The target was an RNA polymerase sigma-70 region 4 domain-containing protein from a bacterium of the class Clostridia, possibly a single domain of that protein: MENIDRKNFKNLSLKIEKLVNENSLTYNQEKIIRLRYGIDNEKPASFKEMIKILKISPKELKKEINISDRKVFNLIKSKL

The starting binder was a 112-residue nanobody (VHH): EVQLVESGGGLVQAGGSLRLSCVASGITVGGGVFAWYRQPPGNERDWVATIIMDSTYYADSVKGRFTVSRDNAKNTLYLQMNSLEPEDTATYYCWDFANDIWGQGTLVTVSS

The site was largely helical. It combined nonpolar and aromatic target residues (L12, I16, L19, Y37, V72, F73, I76 and, in a loop, L80) with polar and charged ones (N8, N11, K15, R36, D69, R70 and K77). Numbering is sequential along each chain and follows no antibody scheme. All structures and outcomes below were predicted by a model and remain unverified by experiment. Each trial made one swap in the template, the best design up to that point, and was compared with it.

## Trial 1: Y57F

Binder Y57, in CDR2, packed against target R70 and F73 and hydrogen-bonded to the R70 backbone. Replacing it with phenylalanine improved predicted binding, and this design became the template.

F57 lacked the hydrogen bond but kept both packing partners and added target D69. Elsewhere, binder A98 gained contact with target N11, and binder D54 lost its salt bridge to target R36. The ring probably mattered more here than the hydroxyl.

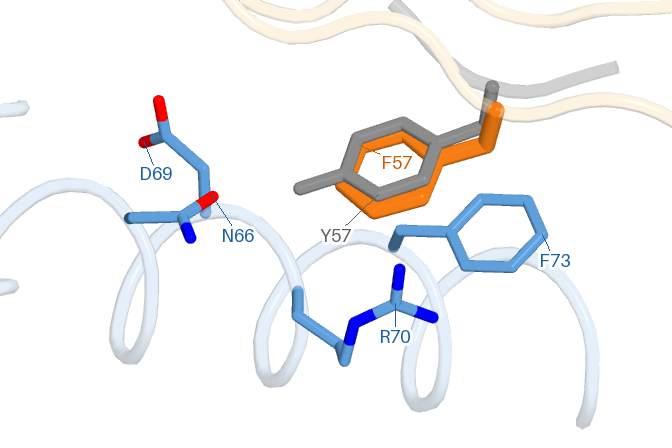
Y57F near target D69, R70 and F73, with the old side chain in gray, the new one in orange and target residues in blue. Dashes in these pictures mark polar contacts in a single prediction; the text counts only contacts that most of the models share.

## Trial 2: A98Y

In CDR3, A98 lay against target N11 and L12. Its swap to tyrosine was computed to be strongly unfavorable.

The model could not place this binder reliably, so no new contacts could be assigned. A large ring may not have fitted where a methyl group sat close to the target helix.

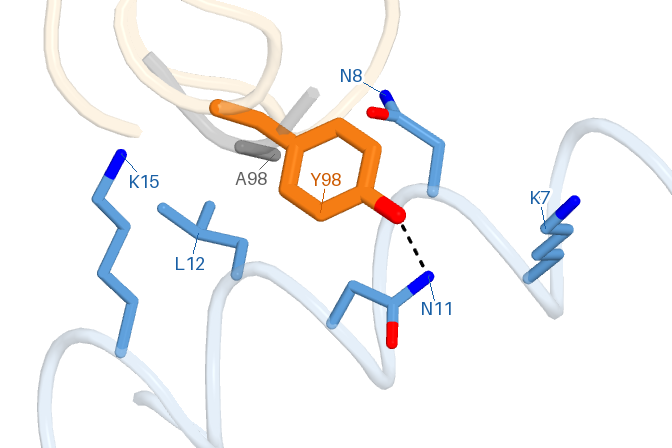
A98Y beside target N8, N11, L12 and K15.

## Trial 3: S55D

S55, in CDR2, touched and hydrogen-bonded to target D69. With aspartate in its place, the nanobody was a much poorer predicted binder.

No dependable binding geometry emerged. The swap exchanged a hydrogen-bond donor for a negative charge, which target D69 would probably repel.

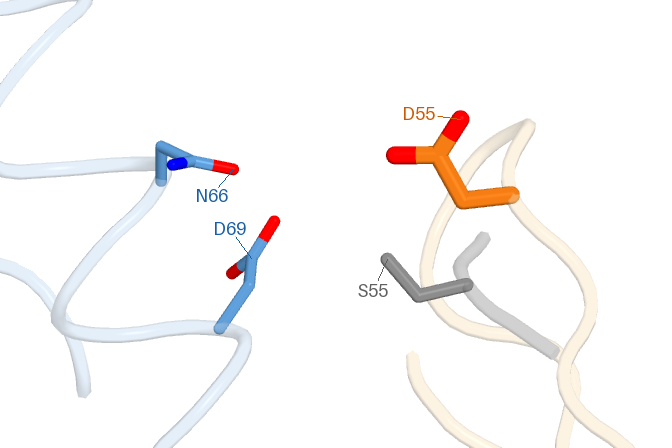
S55D with target N66 and D69.

## Trial 4: M53P

This swap put proline in place of CDR2 residue M53, which rested on target R36 and Y37. Predicted binding was reduced.

P53 reached only target Y37. Binder I52 lost contact with target Y37 and V72, although the salt bridge from binder D54 to target R36 returned. Proline's short reach and constrained backbone may have disturbed the packing of the loop.

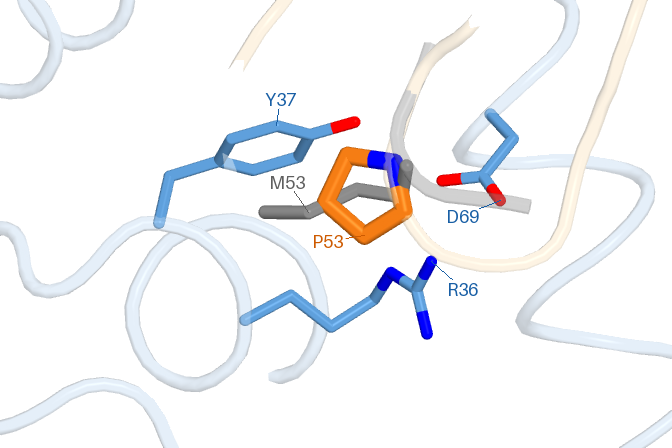
M53P near target R36, Y37 and D69.

## Trial 5: N99T

N99, in CDR3, formed a hydrogen bond with target N11. Threonine here left predicted binding essentially unchanged, and the template was retained.

T99 only grazed target N8 and N11, which suggested that the original hydrogen bond contributed little.

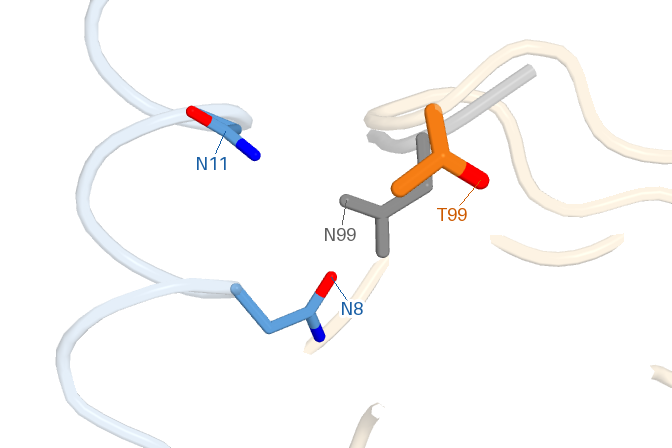
N99T alongside target N8 and N11.

## Trial 6: D54N

In the template, CDR2 residue D54 made only marginal contact with target R36 and D69. The swap to asparagine was computed to be about neutral and was not adopted.

N54 remained at the fringe of target R36. With the salt bridge already absent from the template, removing the charge probably cost little.

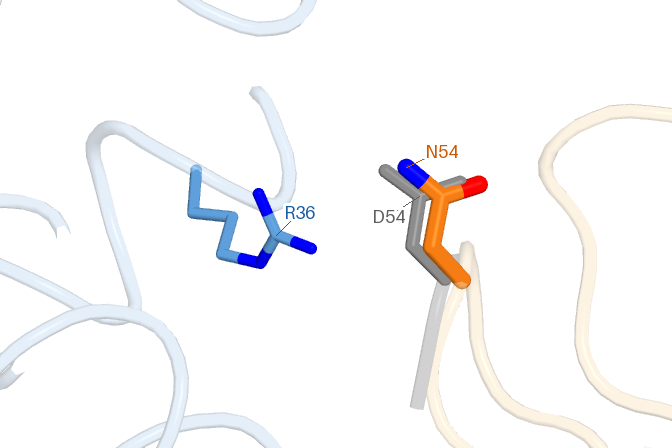
D54N and target R36.

## Trial 7: M53K

M53, lying against target R36 and Y37, was next replaced by lysine. The result was a better predicted binder and became the template, now carrying F57 and K53.

K53 kept both contacts and added a hydrogen bond to the backbone of target R36, while binder I52 lost contact with target Y37. Unlike proline, lysine offered a long, flexible chain that could plausibly pack as methionine had, with an amino group able to donate to a backbone carbonyl.

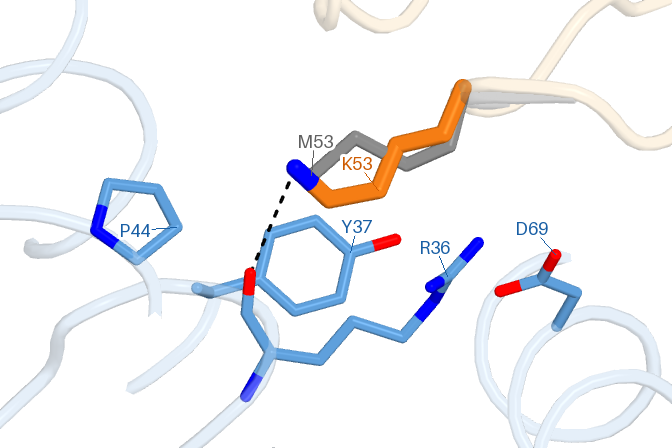
M53K among target R36, Y37, P44 and D69.

## Trial 8: G32Y

G32, in CDR1, lightly brushed target L12. Introducing tyrosine made no appreciable difference to predicted binding, so glycine stayed.

Y32 packed against target N8, F9 and L12 and hydrogen-bonded to the backbone of D5 and F9. Binder N99 also gained a hydrogen bond to target N8. However, binder V33 lost contact with target L12, and binder A98 with target N11. These losses may have offset the gains.

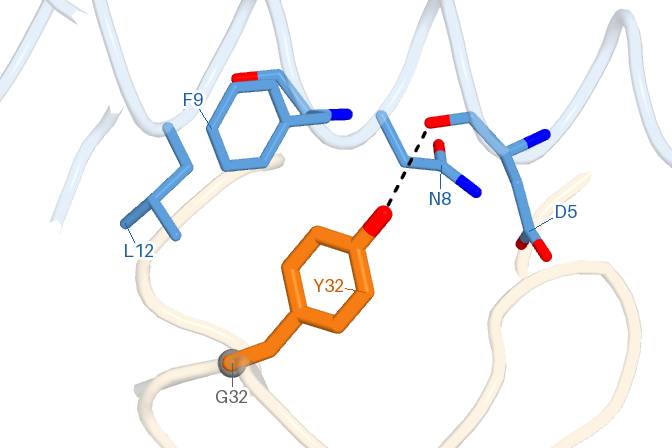
G32Y with target D5, N8, F9 and L12.

## Trial 9: V33I

The neighboring CDR1 residue, V33, contacted target L12. Lengthening it to isoleucine was computed to be favorable, and I33 joined F57 and K53 in the template.

I33 still met L12 and also reached target Y37 and I76. The extra carbon likely filled space between these hydrophobic side chains, and it did so without displacing other contacts.

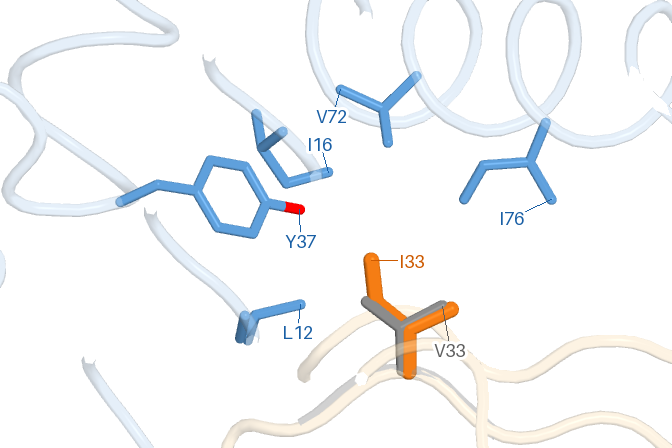
V33I amid target L12, I16, Y37, V72 and I76.

## Trial 10: I52L

I52, in CDR2, sat against target D69, V72 and F73. The leucine variant was neither a better nor a poorer predicted binder, and isoleucine was kept.

L52 touched the same residues. This surface appeared to accept either branching pattern in a nonpolar side chain of this size.

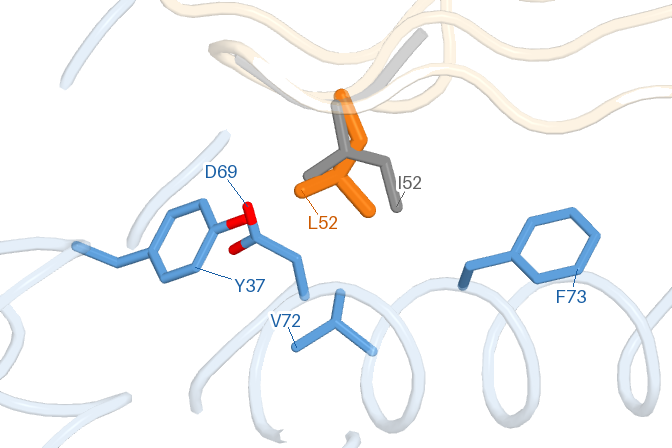
I52L near target Y37, D69, V72 and F73.

## Trial 11: T56L

T56, also in CDR2, had no persistent contact with the target. Predicted binding was effectively unchanged by a swap to leucine, which was not carried forward.

L56 likewise found no steady partner, so the added hydrophobic surface presumably had nothing to pack against.

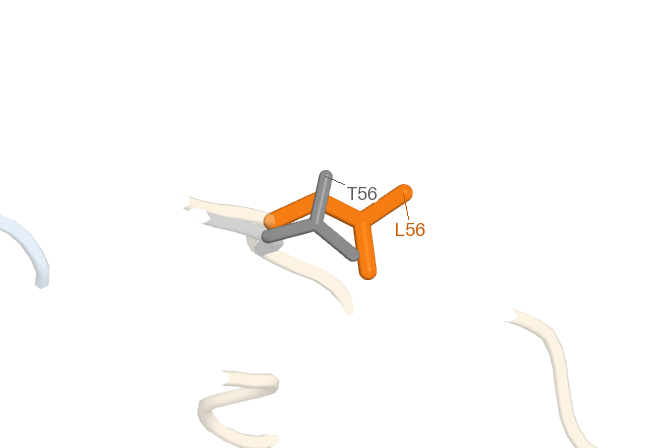
T56L, with no target residue close enough to be drawn.

## Trial 12: F57I

F57, which lay across target D69, R70 and F73, was changed to isoleucine. This gave a poorer predicted binder.

I57 retained R70 and F73 but not D69, and binder A98 lost contact with target N11. Hydrophobicity alone seemed insufficient, as a short, branched side chain probably covered this patch less well than a flat ring.

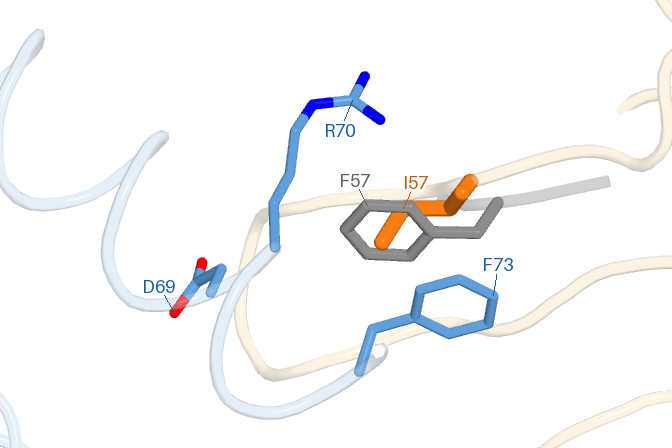
F57I beside target D69, R70 and F73.

## Trial 13: T50A

T50, in CDR2, touched target F73. Shortening it to alanine was computed to have little effect, and the template stood.

A50 still contacted F73, suggesting that a methyl group was enough and that the threonine hydroxyl was dispensable.

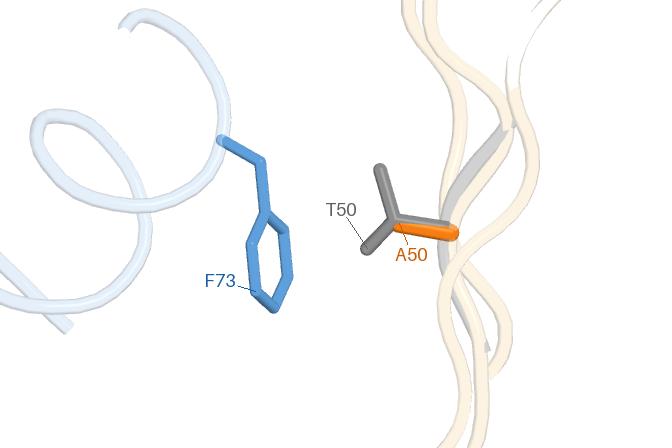
T50A and target F73.

## Trial 14: S55R

Arginine replaced S55, the hydrogen-bonding partner of target D69. The swap was computed to be unfavorable.

R55 formed no salt bridge with D69. It instead hydrogen-bonded to the backbone of target N66 and brought its positive charge close to target R70, while binder I52 lost contact with D69. Together with the aspartate result, this suggested that a small, neutral donor best suited a position near both an acidic and a basic target residue.

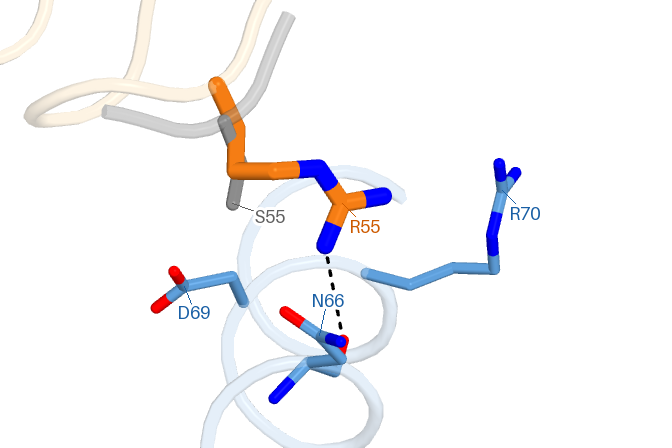
S55R near target N66, D69 and R70.

## Trial 15: F97H

F97, in CDR3, packed against target L12, K15, I16, L19 and I76, and its backbone hydrogen-bonded to K15. When it was swapped for histidine, predicted binding was sharply reduced.

H97 preserved the backbone bond and the contacts with K15 and I76, but lost L12, I16 and L19. The smaller, more polar ring was probably a poor match for this hydrophobic pocket.

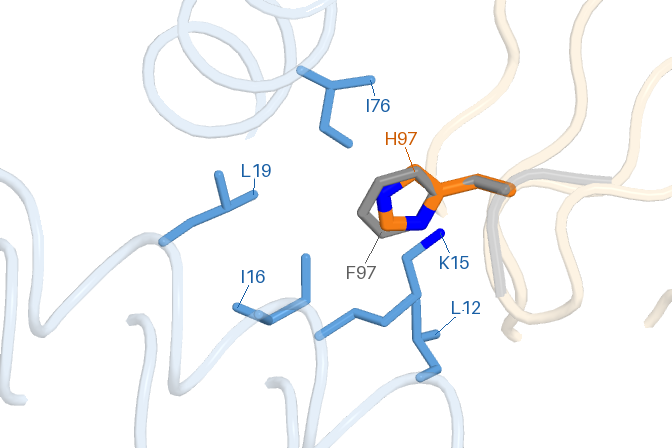
F97H among target L12, K15, I16, L19 and I76.

## Trial 16: F57Q

Glutamine was substituted for F57, whose ring contacted target D69, R70 and F73. The variant was a far poorer predicted binder.

Of those partners, Q57 kept only F73. Binder W47 lost contact with target F73, and binder I52 with target D69. New contacts from binder I33 to target I16 and from binder I52 to target Y37 evidently did not compensate. Across the residues tried at position 57, the aromatic ones fared best and this flexible, polar one worst, consistent with a need for a broad, mostly nonpolar face.

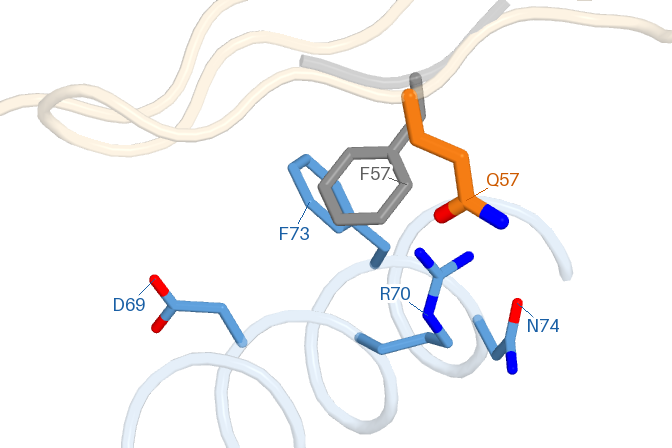
F57Q with target D69, R70, F73 and N74.

## The final design

The best design overall was the template from trial 9, carrying V33I, M53K and Y57F: EVQLVESGGGLVQAGGSLRLSCVASGITVGGGIFAWYRQPPGNERDWVATIIKDSTFYADSVKGRFTVSRDNAKNTLYLQMNSLEPEDTATYYCWDFANDIWGQGTLVTVSS

It was a far better predicted binder than the starting nanobody, although its modelled interface was only moderately confident. In the final model, K53 still packed against target R36 and Y37, but the hydrogen bond from trial 7 was not evident, leaving that explanation for its benefit tentative.

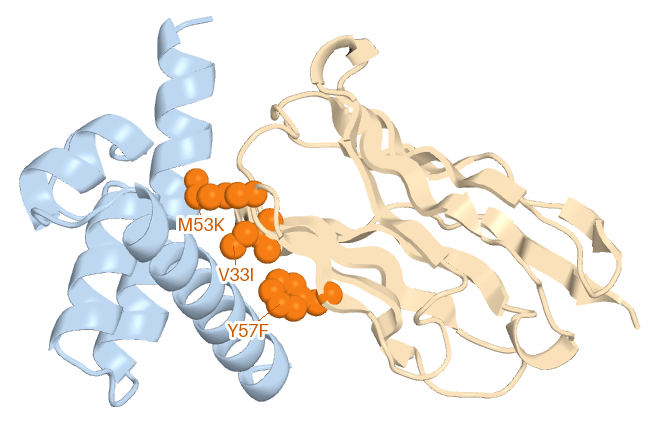
The whole final complex, with the target in pale blue, the binder in pale orange and the side chains that differ from the start as orange spheres.

## What the predictions favored

The predictions favored close nonpolar packing on two neighboring patches of the target. Around target L12, I16, L19 and I76, they preferred a large hydrophobic ring at binder position 97, isoleucine over valine at 33, and a small residue at 98. Around target D69, R70, V72 and F73, they preferred phenylalanine at binder position 57 and a small, neutral hydrogen-bond donor at 55, with isoleucine or leucine serving equally at 52. Next to target R36 and Y37, a long, flexible side chain suited binder position 53, and lysine was the best tried.

Binder I27, Y37, W47 and W95 also contacted the target, but their importance was not tested. The swaps at binder positions 32, 50, 54, 56 and 99 were tolerated without predicted gain, even where they added hydrogen bonds. The changes to avoid, according to the model, were tyrosine at 98, a charge of either sign at 55, proline at 53, histidine at 97 and loss of the aromatic ring at 57.